Interviewer: What surface of the target does the binder cover?

Designer: The target is a RelE family toxin of a type II toxin-antitoxin system from Sphingobacteriaceae. The binder, a nanobody, covers an acidic strand near its N-terminus, the neighboring helices and a patch near its C-terminus. All structures and binding effects here are computed, and none has been tested experimentally.

Interviewer: The target sequence is: MNFEIEISEAFRKAAKSLAKKHPSFKKDLTEFLEILAEKPTSGTPLGGGLYKVRMSISSKGKGKSGGARVIICVIFKHGKILLADIYDKSDFDTVDEKRIIKNLRSEGFDI

The starting nanobody is: EVQLVESGGGVVQPGGSLRLSCVASRIILSLSANAWYRQTPGNQRDWLATIYGLDVTKYADSVKGRFTVSRDNAKNTVYLQMNSLRPEDTALYYCRDQRYDYWGQGTLVTVSS

Folding the sequences together gives this model.
């Protein structure tokens, strides 16, 4: 079953600085979305339908090390994946799940 | 009432090009993923292309390299540029707002010699 992906405004805002910093970002995100649609639960579950998924940032040097973390919300009953947040792994190592859910609800997503 | 209105369909020869437009009223297209589909009689609608936020795009293998989806946020319009058209591209073409599942009425494309 293929899931339909939506990019939240919270994700867009968080991605803005990464997109400016990393020339490969748009290409990397495109590749990430192709993989995600096939394997929606390939990341680390955080509870409440949230998953933490690794995304490579190709322009950060050689290969795909030290990329980003993407927080997604998988809504099985609707066949949807919401991109909820993104951060550079080197900047943060913790996730505030309650804040992420609150932000998605404020955008009108049914979660 | 939300409306999506497709236009730009018509009759072209094989190898030709067309640009389809989808204009929305009463919703903001840039807040959703927007997609193009096509349908031939007796068949299900086939997904062709999606444009996401950050202008990230995805295409079905059957149209990759020939079709380009784009968006003009100021005009609240999504486009499908179709190049190198083939007779098998003949279909009714629909735009869709993915988040709220609104569909247009379709615009007919006929590719024949």
């Amino acid at each position: 079953m293929n899931f339909e992906i939506e990019i939240s405004e919270a994700f867009r805002k968080a991605a803005k600085s990464l997109a400016k910093k990393h020339p490969s970002f748009k290409k990397d995100l495109t590749e990430f979305l192709e993989i995600l649609a096939e394997k929606p639960t390939s990341g680390t579950p955080l509870g409440g339908g949230l998953y933490k998924v690794r995304m490579s940032i190709s322009s950060k040097g050689k290969g795909k090390s030290g990329g980003a973390r993407v927080i997604i919300c998988v809504i099985f009953k609707h066949g949807k994946i919401l991109l909820a947040d993104i951060y550079d792994k080197s900047d943060f190592d913790t996730v505030d799940e309650k804040r992420i859910i609150k932000n998605l609800r404020s955008e009108g997503f049914d979660i | 009432e939300v409306q999506l209105v497709e236009s730009g369909g018509g009759v072209v020869q094989p190898g030709g090009s067309l640009r389809l437009s989808c204009v929305a009223s009463r919703i903001i297209l840039s807040l959703s993923a927007n997609a193009w589909y096509r349908q031939t009689p007796g068949n299900q609608r086939d997904w062709l292309a999606t444009i996401y936020g950050l202008d990230v795009t995805k295409y079905a293998d059957s149209v990759k390299g020939r079709f380009t989806v784009s968006r003009d946020n100021a005009k609240n319009t999504v486009y499908l540029q179709m190049n190198s058209l083939r007779p098998e591209d003949t279909a009714l073409y629909y735009c869709r707002d993915q988040r709220y599942d609104y569909w247009g009425q379709g615009t007919l494309v006929t590719v024949s010699s």

Numbering runs sequentially along each chain, without an antibody scheme, and the template is the best design so far. What does the binder mutation L31K do in CDR1?

Designer: L31 only grazes the target's E9. The design ranks higher and becomes the template. K31 merely brushes the target's E6 and R12, so direct contacts don't explain the gain, though a positive charge may suit the acidic surroundings.

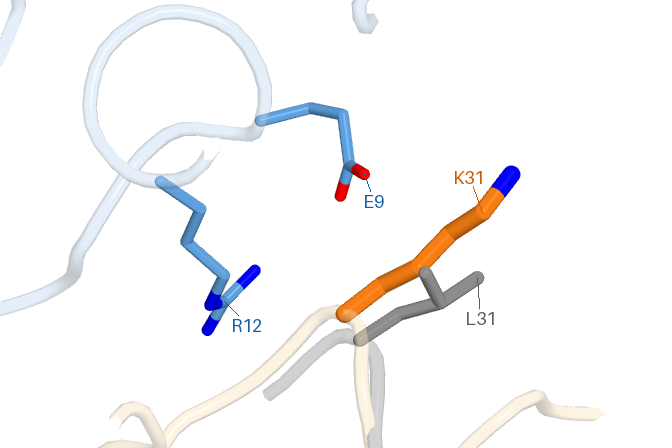
L31K near the target's E9 and R12, with the old side chain gray, the new one orange and target residues blue. Each close-up shows one of several predicted models, with close polar atoms joined by dashes; some don't hold up in repeat predictions, and the text doesn't count them.

Interviewer: What about V56M in CDR2 with R96K and Q98L in CDR3?

Designer: V56 rests on the target's L29 and T30, and R96 forms a salt bridge with its E4. Q98 lies against E4 and hydrogen-bonds to the target's I5 backbone, E6 and K80. The design ranks far lower, with no reliable pose. Leucine cannot make glutamine's side-chain hydrogen bonds, but the three mutations can't be judged separately.

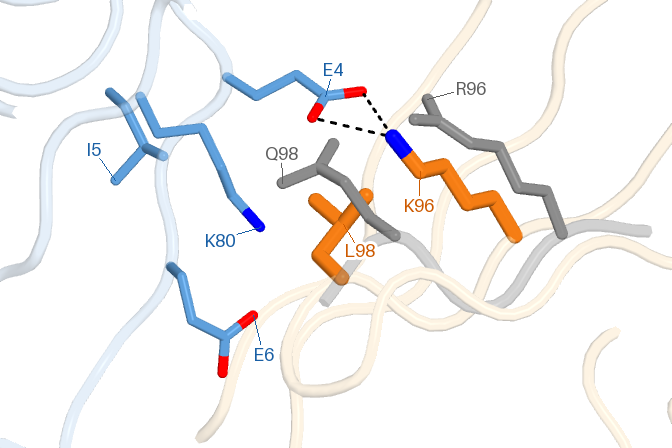
Q98L and R96K with the target's E4, I5, E6 and K80.

Interviewer: And D55E in CDR2?

Designer: The backbone of D55 hydrogen-bonds to the target's K26. The mutation is predicted to destabilize the complex. E55 still leans on K26 but loses that bond, perhaps because the loop sits differently in this template.

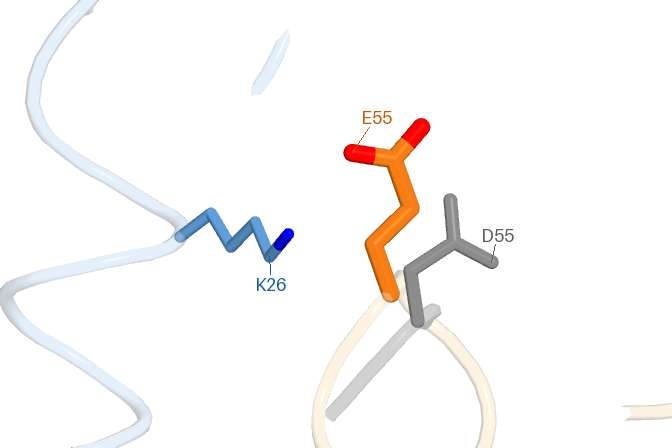
D55E beside the target's K26.

Interviewer: Next door, what does L54N do?

Designer: L54 nestles against the target's F11, R12 and A15. This design is expected to be a much weaker binder, and no dependable pose emerges. Asparagine is similar in size but polar, so the patch probably needs a hydrophobic partner.

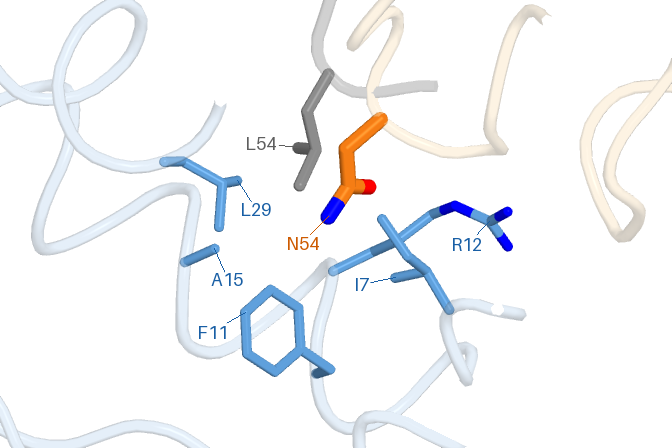
L54N superposed near the target's F11, R12 and A15.

Interviewer: How does K58L fare, farther along CDR2?

Designer: K58 hardly reaches the target's A37. Leucine is predicted to stabilize the complex, and the template takes it on. L58 lies against the target's L33 and E34, plausibly covering helix surface that lysine leaves unused. Other contacts shift too: the binder's W47 reaches the target's M1, Y52 bonds to the I5 backbone, and L54 trades F11 and R12 for K16. The binder's A33 loses its backbone hydrogen bond to E6.

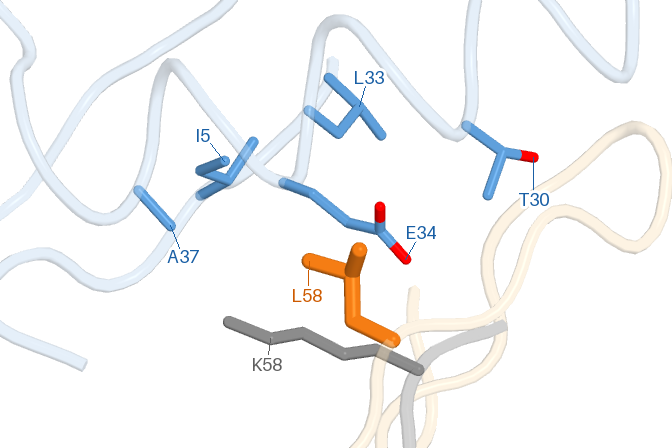
K58L with the target's L33, E34 and A37.

Interviewer: Suppose T57Q, R96N and R99V come together.

Designer: T57 skims the target's T30, and R96 pairs with its E4. R99 lies on the target's E6 and F109 and hydrogen-bonds to the E107 backbone. The combination ranks far lower and has no trustworthy pose. Removing two positive charges from an acidic region is a likely cause, though no mutation is isolated.

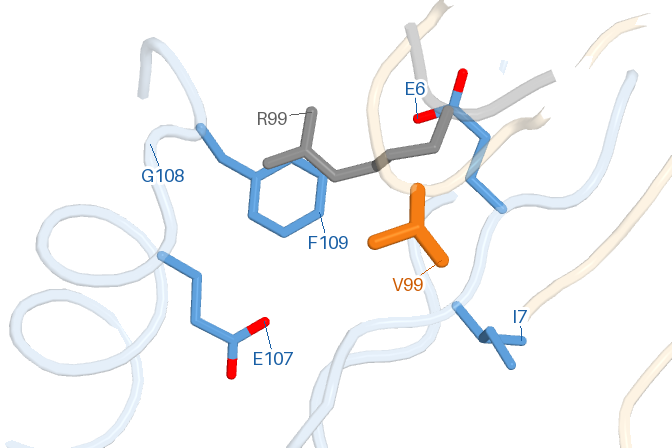
R99V with the target's E6, E107 and F109.

Interviewer: What happens with Y52E, L58E and R99L?

Designer: Y52, in CDR2, covers the target's I5, I7 and L33 and bonds to the I5 backbone. L58 sits on L33 and E34, and R99 on E6, E107 and F109. A much weaker binder is expected, with its placement uncertain. Carboxylates would face hydrophobic residues and the acidic E34 while an arginine disappears, and any of that could contribute.

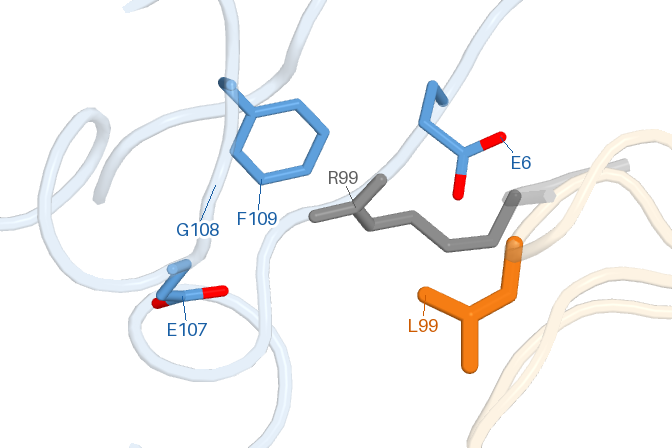
R99L superposed near the target's E6, E107 and F109.

Interviewer: And R99Y alone?

Designer: It replaces the arginine touching the target's E6, E107 and F109, and the design ranks lower. Y99 keeps the hydrogen bond to the E107 backbone but no longer lies against E6 or F109. The binder's V56 picks up the target's K26, without making up the difference. A flexible, positive side chain seems to fit here better than a ring.

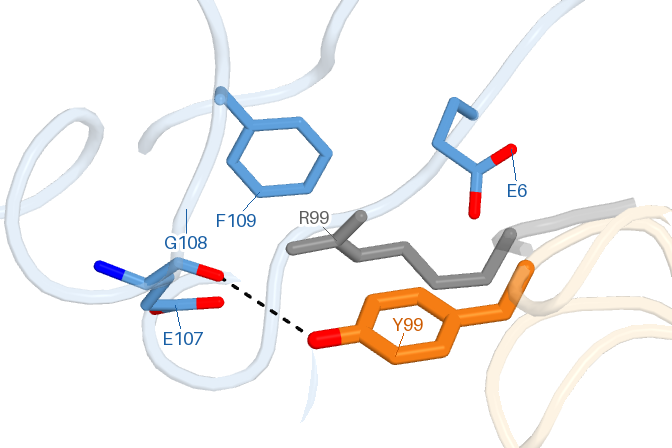
R99Y with the target's E6, E107 and F109.

Interviewer: What does D55I do?

Designer: In this template, D55 has only a glancing contact with the target's K26. The ranking is essentially unchanged, so the template stays. I55 settles on the target's R12 and A15, the L54 backbone bonds to K26, and V56 reaches L33. Meanwhile the binder's Y52 leaves L33, and L54 leaves A15 and K16. Gains and losses appear to cancel.

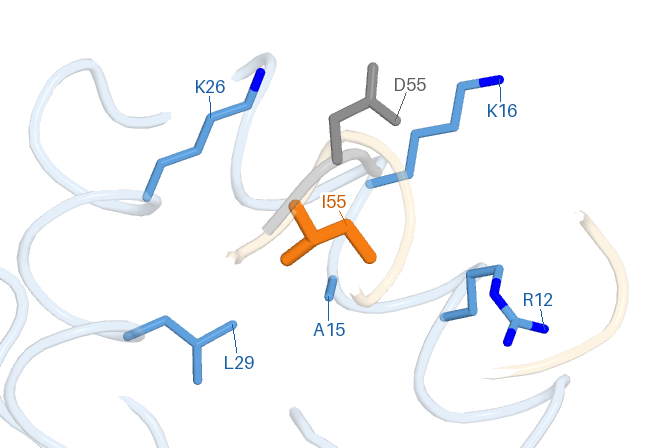
D55I overlaid near the target's R12, A15 and K26.

Interviewer: How about G53R, V56I and L58R, all in CDR2?

Designer: G53 scarcely meets the target's I7, V56 rests on L29 and T30, and L58 on L33 and E34. Together they are predicted to stabilize the complex, and all three enter the template. R53 lies along the target's I7 and forms a salt bridge with E9, despite the like charge of R12 nearby. I56 spans K26, L29, T30 and L33. R58 keeps leucine's contacts and adds a salt bridge to E34.

The shifts seen with K58L largely reverse, so the binder's A33 bonds to E6 again and L54 returns to F11 and R12. Charge pairing and fuller packing probably both help, but the credit belongs to the set.

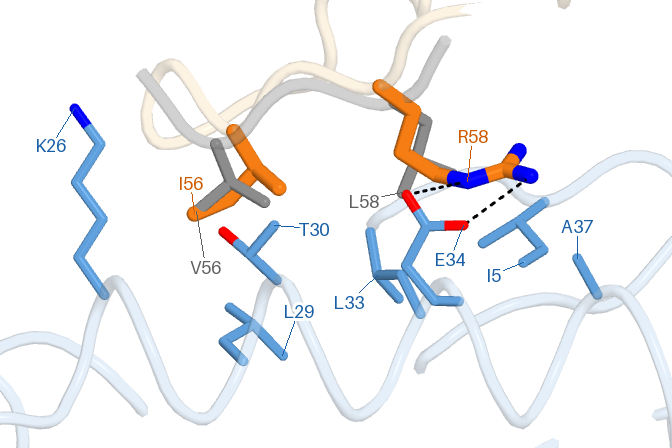
V56I and L58R with the target's K26, L29, T30, L33 and E34.

Interviewer: What if that is followed by R53L?

Designer: R53 contacts the target's I7 and pairs with E9. With leucine, the design is expected to be a weaker binder. L53 touches I7 and R12 but cannot make the salt bridge. The binder's A33 and R99 also lose contacts with E6, and R58 with L33. Pairing with E9 seems worth more than escaping the repulsion from R12.

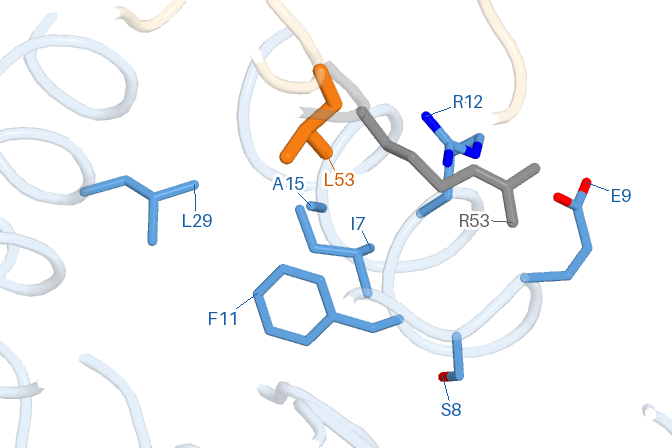
R53L with the target's I7, E9 and R12.

Interviewer: And I56F?

Designer: I56 fits against the target's K26, L29, T30 and L33. The design ranks lower. F56 touches the same residues, but the binder's R53 stops packing against E9, L54 leaves F11, and D55 loses its bond to K26. The larger ring probably nudges the loop out of place.

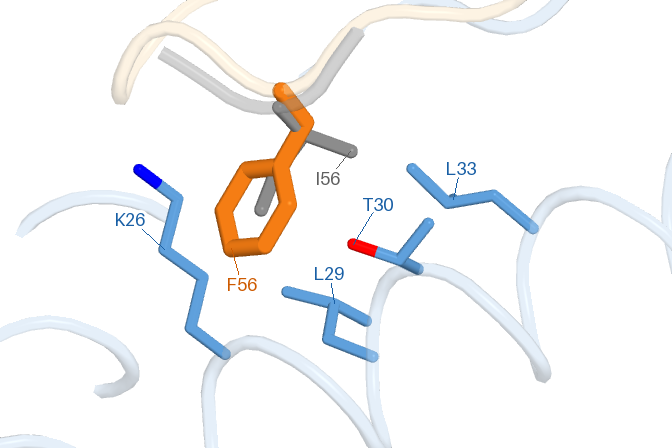
I56F with the target's K26, L29, T30 and L33.

Interviewer: What does D55E do in the current template?

Designer: Here D55 again has its backbone hydrogen bond to the target's K26. The design ranks about level, and the template keeps aspartate. E55 retains the bond this time, which suggests that the mutation's effect depends on how the surrounding loop is held.

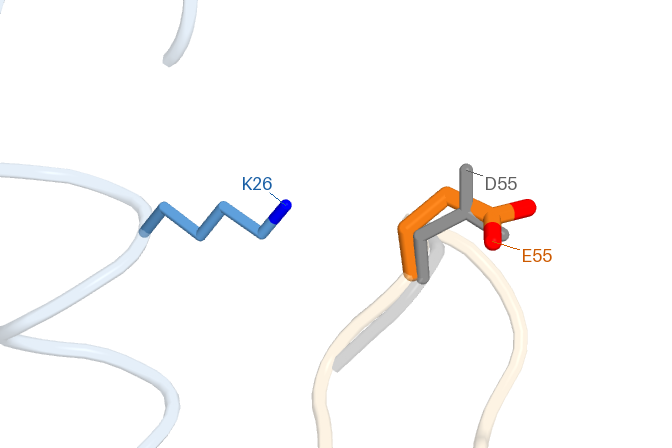
D55E next to the target's K26.

Interviewer: What about R58Y?

Designer: R58 lies on the target's L33 and forms a salt bridge with E34. Tyrosine is predicted to destabilize the complex severely. The nanobody takes a different pose, with Y58 against the target's P23, S24 and K27 and bonded to the P23 backbone. Since leucine serves in an earlier template, lost charge is unlikely to be the whole story, and the ring may fit the original site poorly.

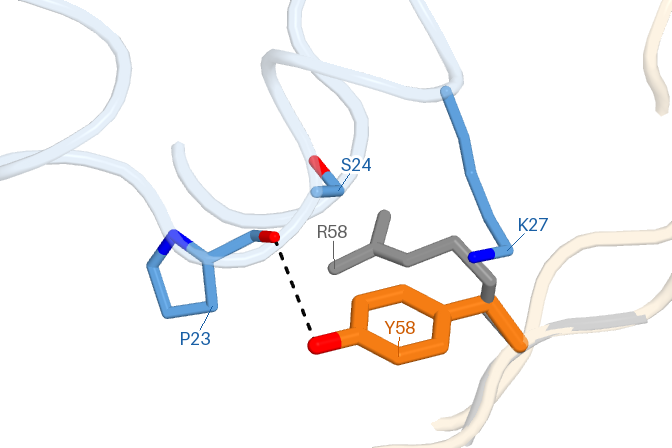
R58Y overlaid near the target's P23, S24 and K27.

Interviewer: Back in CDR1, how does S32H fare?

Designer: S32 only brushes the target's E6. No real change in binding is predicted, and the template is kept. H32 is equally peripheral, which probably explains the tolerance. The binder's R99 swaps its packing on E6 for a hydrogen bond to the target's G108 backbone.

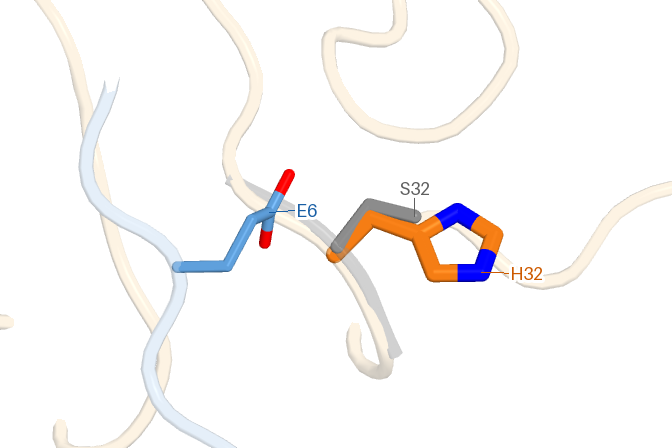
S32H near the target's E6.

Interviewer: And Q98K?

Designer: Q98 rests on the target's E4 and hydrogen-bonds to the I5 backbone and E6, while its own backbone bonds to K80. The design ranks far lower. K98 keeps the E4 and K80 contacts but loses both bonds to the strand. The binder's A33 also lets go of E6, and R58 of L33. Even among acidic residues, a positive charge apparently cannot replace an amide that both donates and accepts hydrogen bonds.

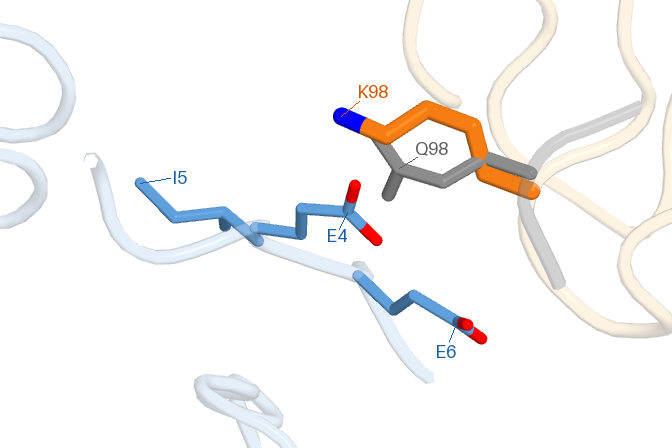
Q98K with the target's E4, I5 and E6.

Interviewer: What comes of Y52F, I56Y and R99G?

Designer: Y52 covers the target's I5, I7 and L33, I56 sits on the helix from K26 to L33, and R99 contacts E6, E107 and F109. The expectation is a much weaker binder, without a credible pose. A ring at 56 and the loss of arginine at 99 each cost something in other designs, so this says little about Y52F itself.

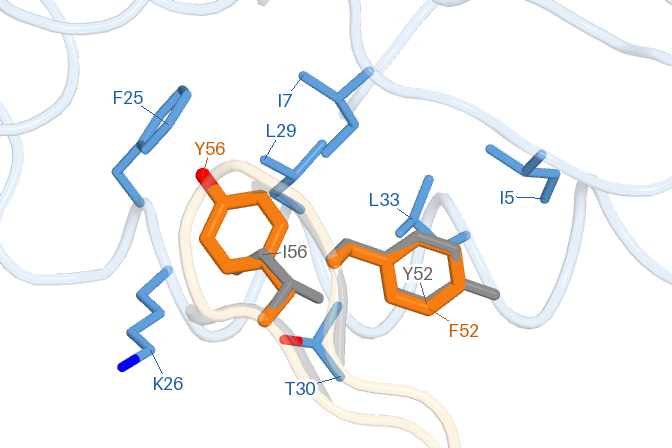
I56Y and Y52F superposed near the target's I5, I7, L29 and L33.

Interviewer: Then what does Y52L do alone?

Designer: It removes the ring lying across the target's I5, I7 and L33, and is predicted to destabilize the complex greatly. The pose slides, leaving L52 on the target's F109 and D110, and the binder's R53, L54 and D55 lose contacts with E9, F11 and K26. Hydrophobicity alone seems insufficient, and the broad ring probably anchors CDR2.

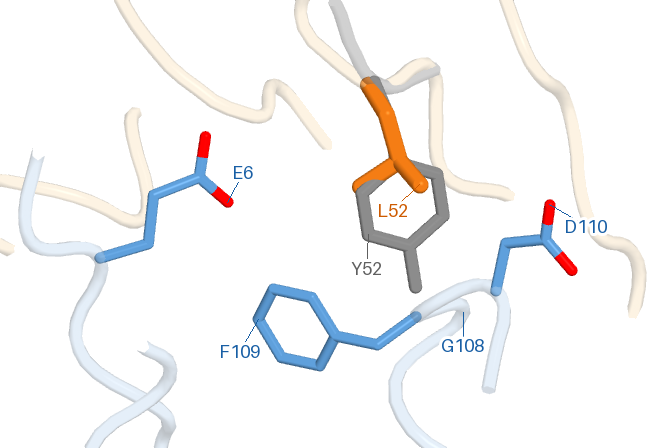
Y52L overlaid near the target's F109 and D110.

Interviewer: And R96K by itself?

Designer: R96 forms the salt bridge with the target's E4. The design ranks about the same and leaves the template unchanged. K96 preserves the bridge, so either positive residue seems to serve. The binder's D101 gains a salt bridge to the target's K80 but nears the like-charged E4, and Q98 loses its bond to E6. The earlier failure containing R96K therefore more likely stems from V56M or Q98L, although the template differs.

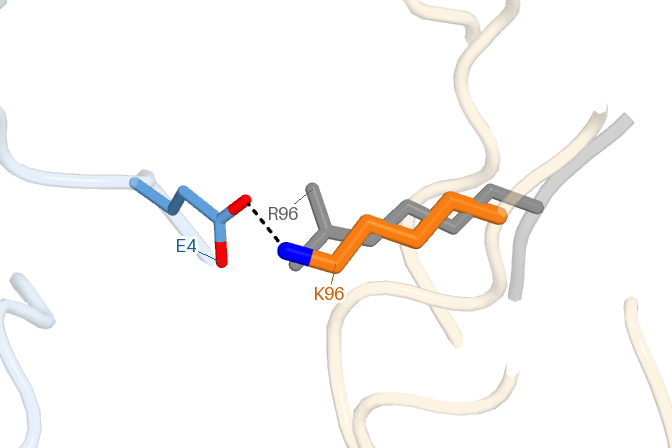
R96K beside the target's E4.

Interviewer: Which design is best overall?

Designer: The one carrying L31K, G53R, V56I and K58R, the last reached by way of leucine. It ranks far higher than the start, and its predicted interface is confident. Its sequence is: EVQLVESGGGVVQPGGSLRLSCVASRIILSKSANAWYRQTPGNQRDWLATIYRLDITRYADSVKGRFTVSRDNAKNTVYLQMNSLRPEDTALYYCRDQRYDYWGQGTLVTVSS

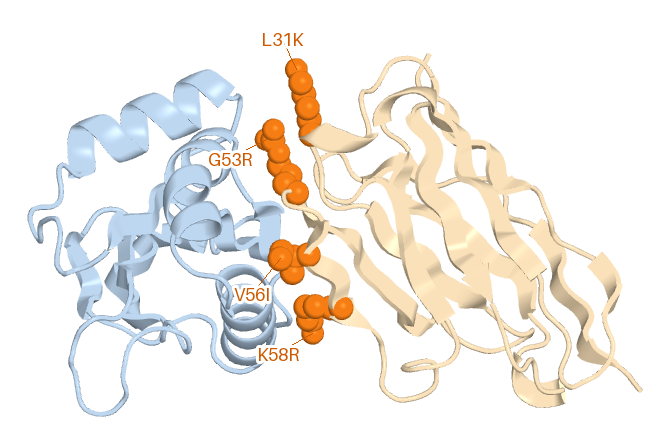
The whole final complex, with the target pale blue, the binder pale orange and side chains that differ from the start as orange spheres.

Interviewer: So what does this target want from a binder?

Designer: The predictions favor a hydrophobic center in CDR2: tyrosine at 52 over the target's I5, I7 and L33, leucine at 54 against F11 and R12, and a compact branched residue such as isoleucine at 56 on L29 and T30. Around it they favor arginines at 53 and 58 to meet the target's E9 and E34. In CDR3, they favor arginine or lysine at 96 for the target's E4, glutamine at 98 to hydrogen-bond with the strand, and arginine at 99 against E6, E107 and F109.

Binder positions 32 and 55 allow some variation, depending on the template for 55, and lysine at 31 helps without a clear contact. The predictions argue against aromatic rings at 56, 58 and 99, leucine at 52 or 53, asparagine at 54, and trading the hydrogen bonds of Q98 for charge alone.